# Designing a minibinder against a DUF2489 domain-containing protein

The target is a DUF2489 domain-containing protein from Gammaproteobacteria.

Target sequence: MDLFNIVGTFASIGSAIWAFVEARKSRDAASQAENVKTQIINQRKTAELSELNPLLTEAVNCCKHYTTSGSSSLIGVELNKKENEAAKIQSLLDKIIEYSEYFPNGFATEFYELTDESLQEFLNSESAEDIKKHGKQLHRQLINFSSILRKSITEMKESTVE

Starting binder sequence: GPPPIKPTPSEAEFNLLYVDFGATVLETSDNPRLRRKARRAARRIARDFDSAEIARAVRRAIQ

The predicted pose of the binder on its target:
């Protein structure tokens, strides 16, 4: 076997090994870059979903008193409270729709449509009895949504760890 | 329409939470428009997902 054929053979094998190593490096780098991109996107989504927490907490807390028995106050005071409470709920609903794409299967839109209906009943309430009834309904719906929001945030945080 | 989707475990859990949300509306509200919207939402979830667990939850909620 002459020297030229031996060198050509090893150069061919070395080139194939080098090409395989370079292909593997490029694939590993692309996979790592995709993982980092996914992590950054999920961190941003988590931060945006977490903006709903204070709005939801405020809405839940402002309606909580409608769930206690024996409540009484002057109707003028209750009408003014109702307006302020409705504004807080509306702010939450507006933000939920703004982030609707972060919830699967149009669930943010479904929650909005149901809760907006209850909010309109609350706003249209003119007696203390009706204000309490619809405020209690709103509180229940907001509490149920808090479980959904908490799970959404937890799922997003856990996906970024992987 | 599109064929039902077999949910991942996470999707199934979300869907069950949303069915429970609708069930709460149906248990507590006497507003016929709100109740109709809640039933429609629950039926959509049962239609969209191939899951016996979700289907059972929706049937319970609508009863």
């Amino acid at each position: 076997m002459d020297l030229f054929n031996i060198v050509g053979t090893f150069a061919s094998i070395g080139s194939a090994i080098w090409a395989f190593v370079e292909a593997r490096k490029s694939r590993d780098a692309a996979s790592q870059a995709e993982n980092v991109k996914t992590q950054i996107i999920n961190q941003r989504k988590t931060a945006e979903l977490s903006e709903l927490n204070p709005l939801l907490t405020e809405a839940v807390n402002c309606c909580k008193h409608y769930t206690t028995s024996g409540s009484s106050s002057l109707i003028g005071v209750e009408l003014n409270k109702k307006e302020n409470e409705a504004a807080k709920i509306q702010s939450l609903l507006d933000k939920i729709i703004e982030y609707s794409e972060y919830f699967p299967n149009g669930f943010a839109t479904e929650f909005y449509e149901l809760t907006d209906e209850s909010l309109q009943e609350f706003l249209n309430s003119e007696s203390a009895e009706d204000i309490k009834k619809h405020g209690k309904q709103l509180h229940r719906q907001l509490i149920n949504f808090s479980s959904i929001l908490r799970k959404s945030i937890t799922e997003m945080k856990e996906s970024t760890v992987e | 329409g599109p064929p039902p989707i077999k949910p991942t475990p996470s999707e199934a859990e979300f869907n069950l939470l949303y069915v429970d949300f609708g069930a709460t509306v149906l248990e507590t509200s006497d507003n016929p428009r709100l109740r109709r919207k809640a039933r429609r939402a629950a039926r959509r979830i049962a239609r969209d997902f191939d899951s016996a667990e979700i289907a059972r939850a929706v049937r319970r909620a609508i009863q």

All structures and binding effects described here are computed rather than measured.

Round 1. The first substitutions are Y18N/L34Q. In the starting binder, Y18 on helix 1 rests against target F107 and I148, and L34 on helix 2 against target L114 and E117. Adding Y18N/L34Q should make binding tighter, and this design becomes the running best. N18 still touches target F107, while Q34 hydrogen-bonds to target S118 and the backbone of L114. Glutamine plausibly suits this partly polar patch better than leucine, though either substitution could be responsible.

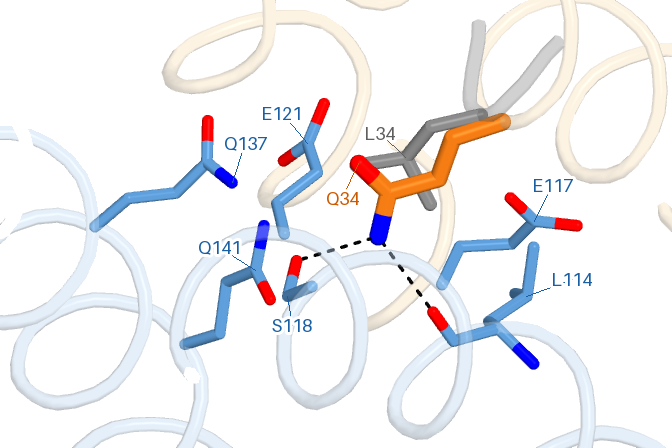
L34Q near target L114, E117 and S118, with the old side chain gray, the new one orange and target residues blue. In every panel, a dashed line is a polar contact in that particular model; the discussion ignores those that don't recur across predictions.

Round 2. L17K/N31S changes binder L17, which touches target I148 from helix 1, and loop residue N31, which hydrogen-bonds to target E121. Carrying this pair, the binder is predicted to attach far less firmly, so the running best stands. K17 hydrogen-bonds to target S147 and lies against I148 and K151, while S31 switches to target E117. Placing a positive charge beside a hydrophobic residue and another lysine may be costly, as may losing the E121 bond.

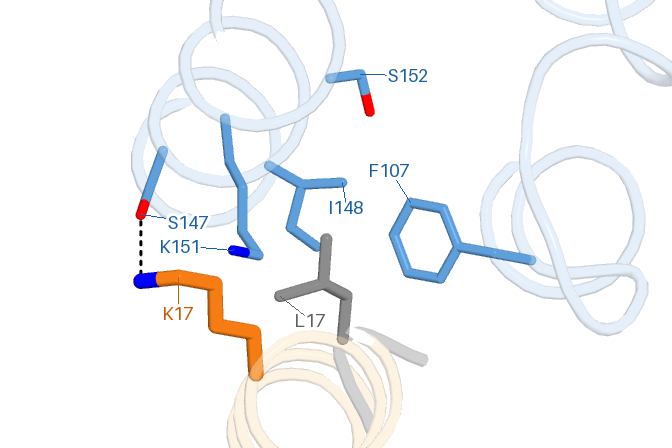
L17K near target S147, I148 and K151.

Round 3. E13K/F21W alters helix 1, where binder E13 sits near the like-charged target E155 and F21 nestles among target F111, L114, Q141 and F145. The binding prediction is a large loss, and the pair is dropped. No reliable bound arrangement emerges, so new contacts cannot be read. Tryptophan may be too large for the site, and lysine may be repelled by target K151.

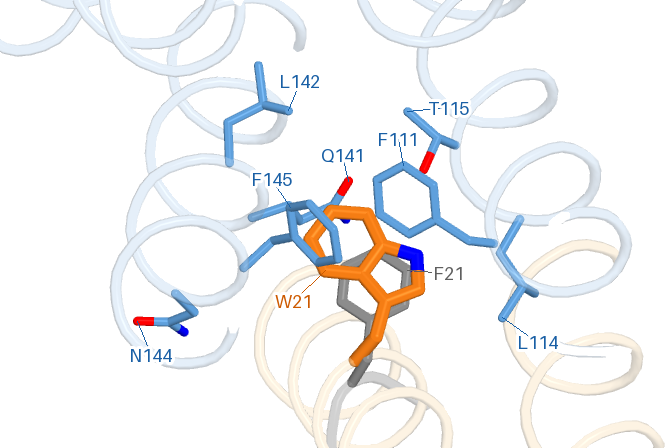
F21W near target F111, L114, Q141 and F145.

Round 4. A41I replaces a helix 2 alanine that only grazes target E110. Once it is introduced, the design is expected to be a weaker binder, and it is set aside. I41 meets target E110 and L114, but binder F14 loses target F103 and F107, and binder F21 loses target F145. In this background, the added bulk may disturb how helix 1 sits.

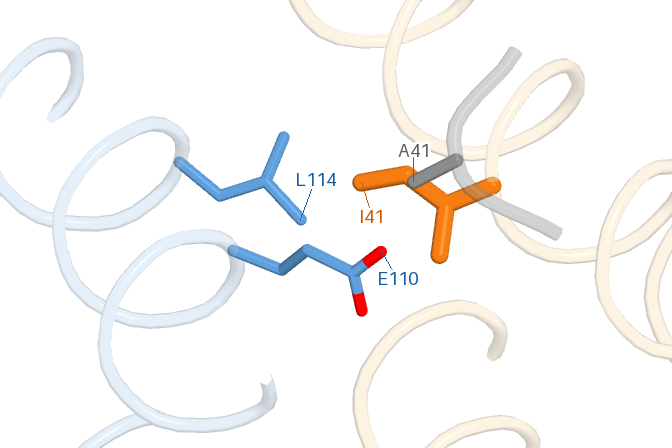
A41I beside target E110 and L114.

Round 5. E11Q/L17A changes two helix 1 residues: E11, which touches target P104, and L17, which touches target I148. Predicted binding worsens greatly, and neither is kept. Q11 has no lasting target contact, while A17 still reaches I148. Alanine covers much less hydrophobic surface than leucine. Together with round 2, this suggests that position 17 needs a sizeable nonpolar side chain, although neither round changes it alone.

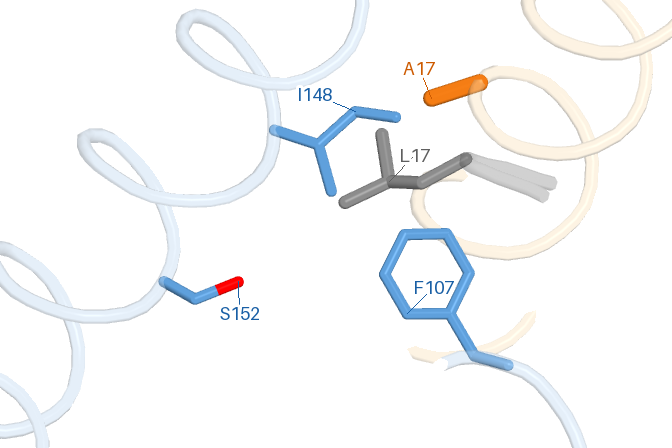
L17A near target F107, I148 and S152.

Round 6. A42L enlarges a helix 2 residue that has no persistent contact with the target. Edited this way, the binder is predicted to bind more strongly, and A42L joins the running best. L42 also stays off the target, but binder S10 regains a hydrogen bond to target E155, and binder E13 a salt bridge to target K151. The effect is probably indirect, perhaps through packing among the binder's own helices.

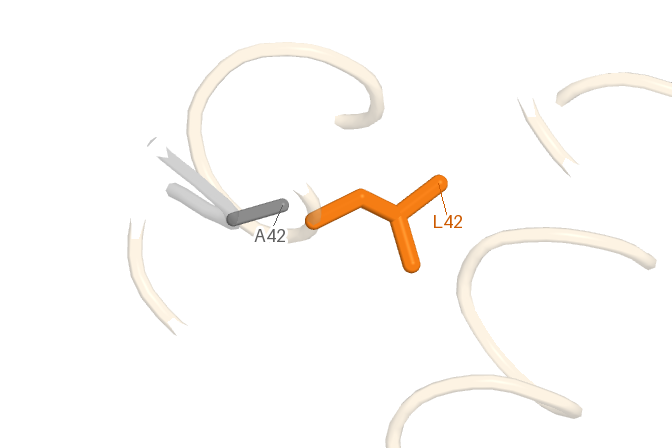
A42L, with no target residue close enough to be drawn.

Round 7. F14D/R44L changes binder F14, which lies against target P104, F107, I148 and K151 from helix 1, and R44, which forms a salt bridge with target E110 from helix 2. Adding these should make binding much weaker, so the running best is unchanged. D14 pairs with target K151 but sits near the negative E155 and gives up F107 and I148. L44 loses target E110. One new salt bridge seems poor compensation for losing both an aromatic anchor and an existing charge pair.

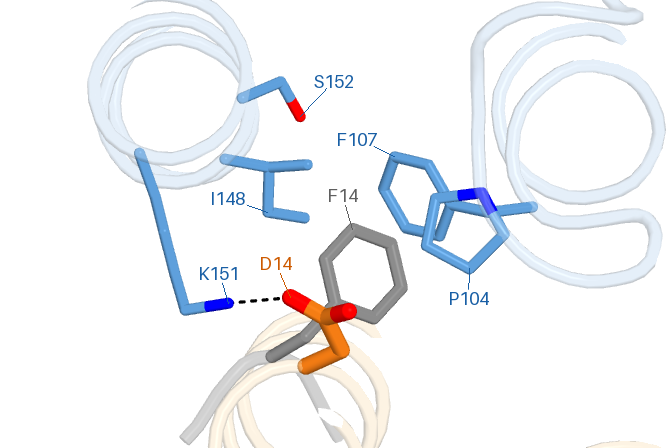
F14D near target P104, F107, I148 and K151.

Round 8. D20E/S51N involves helix 1 residue D20, which brushes target N144, and binder loop residue S51, which has no regular target partner. With both, the binder is predicted to attach far less firmly, and they are discarded. E20 still only brushes N144, N51 stays off the target, and binder T28 no longer rests against target Q137. These small changes do not explain so large a loss.

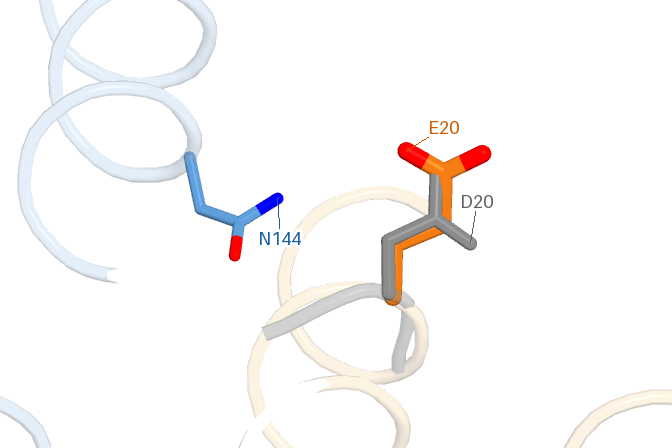
D20E beside target N144.

Round 9. E13D/F21L shortens binder E13, now in a salt bridge with target K151, and replaces the F21 ring, which touches target F111, L114, Q141 and N144. The computed call for binding is a loss, so the running best stays. D13 keeps the salt bridge and L21 keeps all those partners but N144, yet the binder shifts and its S10 loses the bond to target E155. Leucine may fill the site less well than phenylalanine, or the shorter acid may pull helix 1 out of place.

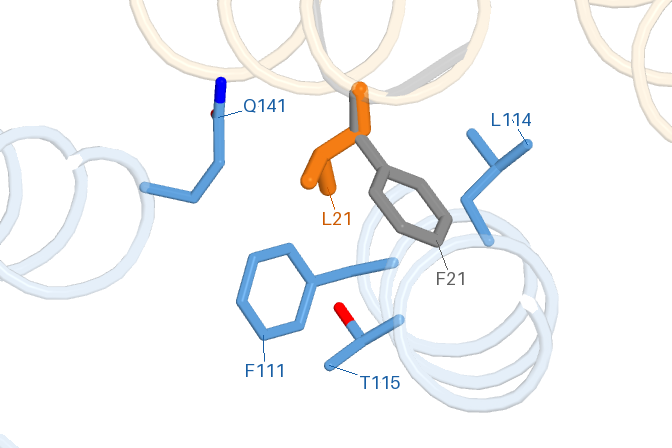
F21L near target F111, L114 and Q141, with the old binder laid onto the new pose.

Round 10. E13M/K37L replaces two salt-bridging binder residues: E13, paired with target K151, and K37 on helix 2, paired with target E117. Once these are introduced, the design is modelled as a much weaker binder and is not kept. M13 still leans on target K151, while L37 only skims target E113, L114 and E117. Nonpolar side chains cannot complement these charges, a likely cause of the loss, though each substitution's share is unknown.

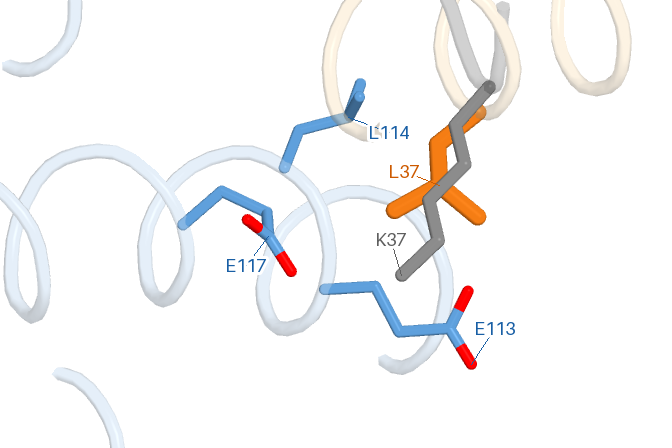
K37L near target E113, L114 and E117.

Round 11. A52P changes an alanine on helix 3 that makes no sustained target contact. Its predicted consequence is that binding worsens, so alanine stays. P52 likewise has no target partner, and the contacts offer no explanation. Proline restricts the backbone and lacks an amide hydrogen, so it may disturb the binder's own fold.

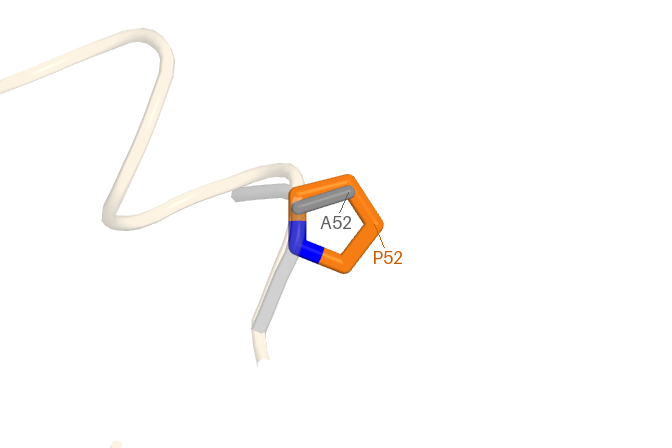
A52P, with no target residue near enough to show.

Round 12. A41I is tried again, now beside binder L42, with A41 resting against target E110. With this substitution, the binder is expected to bind about as strongly, and the running best keeps alanine. I41 again touches target E110 and L114, but this time binder F14 keeps its contacts. Since A42L is the only difference from round 4, the cost of isoleucine here appears to depend on its neighbour.

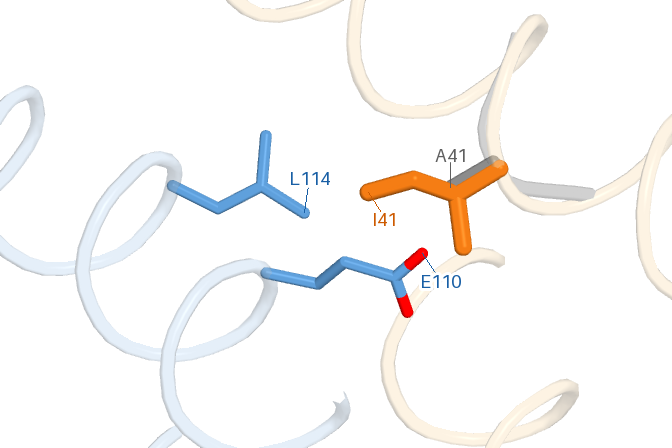
A41I next to target E110 and L114.

Round 13. G22L/R33N changes G22 on helix 1, which has no stable target contact, and R33 on helix 2, which forms a salt bridge with target E117. Adding the pair should make binding tighter, and both enter the running best. L22 lightly touches target E110 and L114, N33 hydrogen-bonds to target E117, and binder K37 gains contact with target L114. Leucine favors a helix more than glycine does and may steady helix 1, but this round cannot separate the two substitutions.

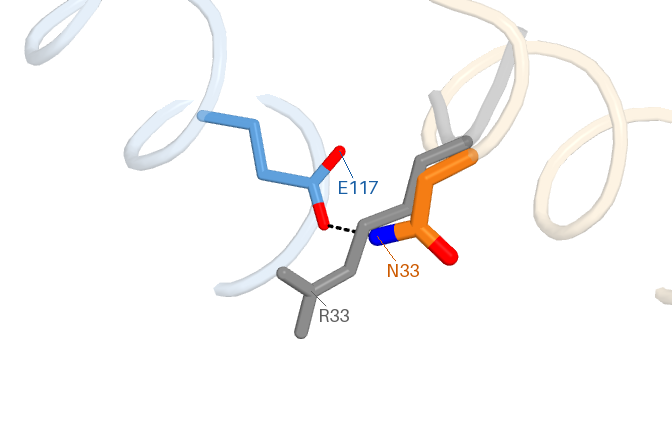
R33N beside target E117.

Round 14. F14M/S29L alters binder F14, which is set against target P104, F107, I148 and K151, and loop residue S29, which just reaches target Q137. Carrying these, the binder is predicted to attach far less firmly, and neither is retained. Its placement is too uncertain to assign contacts. As in round 7, losing the ring at position 14 is a plausible cause, here despite a hydrophobic replacement, though S29L may also contribute.

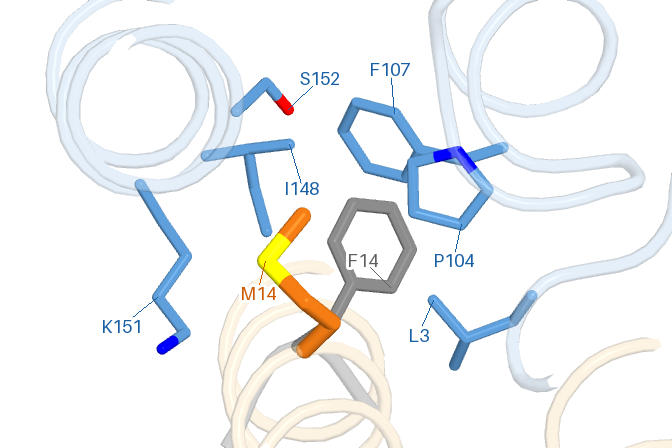
F14M near target P104, F107, I148 and K151.

Round 15. D20E/N33R lengthens binder D20, which grazes target N144, and restores arginine in place of N33, which hydrogen-bonds to target E117. The binding prediction is essentially no change, so the running best stands. E20 remains marginal, and R33 recovers its salt bridge. Unless the two effects cancel, both positions tolerate either residue. That hints, without proof, that G22L drives the gain in round 13 and S51N the loss in round 8.

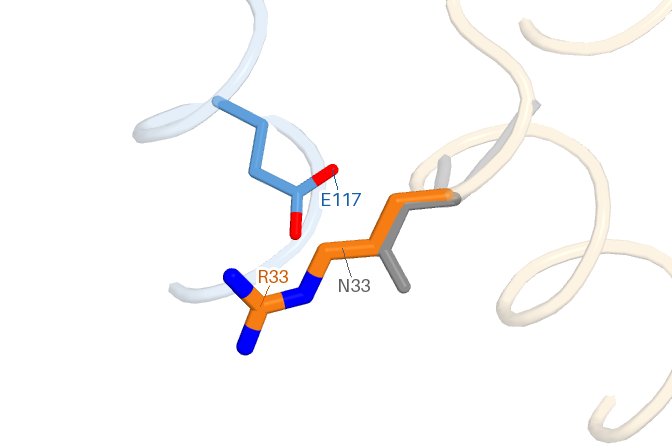
N33R beside target E117.

Round 16. N18P/I62V changes binder N18, which touches target F107 and hydrogen-bonds to E110, and I62 on helix 3, which has no consistent target contact. Once they are introduced, the design is predicted to be a far weaker binder, and it is dropped. P18 touches target P104 and F107 but loses the E110 bond. The binder shifts, and its S10 loses hydrogen bonds to target K151 and E155. Proline probably distorts helix 1, although an effect of I62V cannot be excluded.

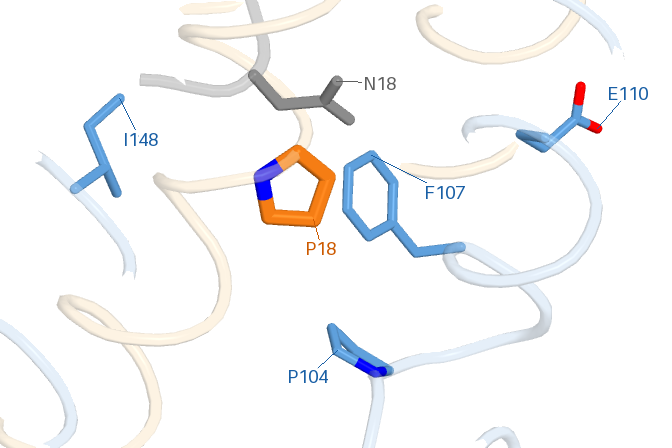
N18P near target P104, F107 and E110.

The best design overall comes from round 13 and carries Y18N/G22L/R33N/L34Q/A42L. It is predicted to bind far better than the start, and its interface is modelled with confidence.

Final binder sequence: GPPPIKPTPSEAEFNLLNVDFLATVLETSDNPNQRRKARRALRRIARDFDSAEIARAVRRAIQ

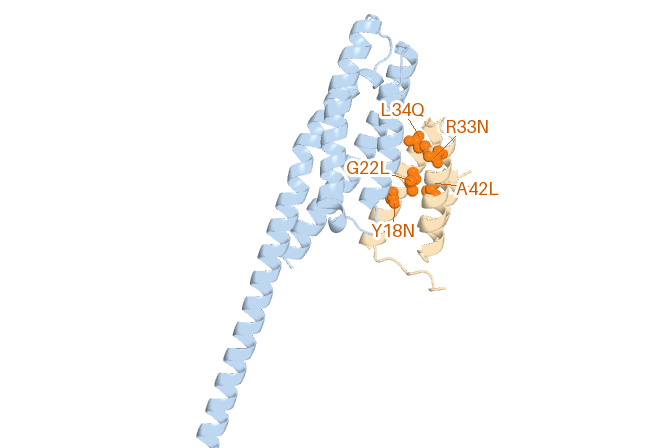
The whole final complex, with the target pale blue, the binder pale orange and the side chains that differ from the start as orange spheres.

For this target, the predictions favor a hydrophobic stripe along binder helix 1. F14 covers target P104, F107 and I148, L17 adds to the cover of I148, and F21 fits against target F111 and L114. Every design that alters one of these fares worse, though always with a second substitution present, so phenylalanine at 14 and 21 and leucine at 17 are the best-supported choices.

Around that stripe, the predictions favor complementary charges and hydrogen bonds. Binder E13, K37 and R44 pair with target K151, E117 and E110, respectively. Amide side chains suit positions 18 and 34, reaching target E110 and S118, while position 33 appears to accept asparagine or arginine. Leucines at 42 and probably 22 seem to help with little or no direct contact.

The predictions argue against charging or resizing the hydrophobic anchors, replacing the salt bridges with nonpolar side chains, and placing proline in the helices. Extra bulk at binder position 41 adds contacts without any predicted benefit.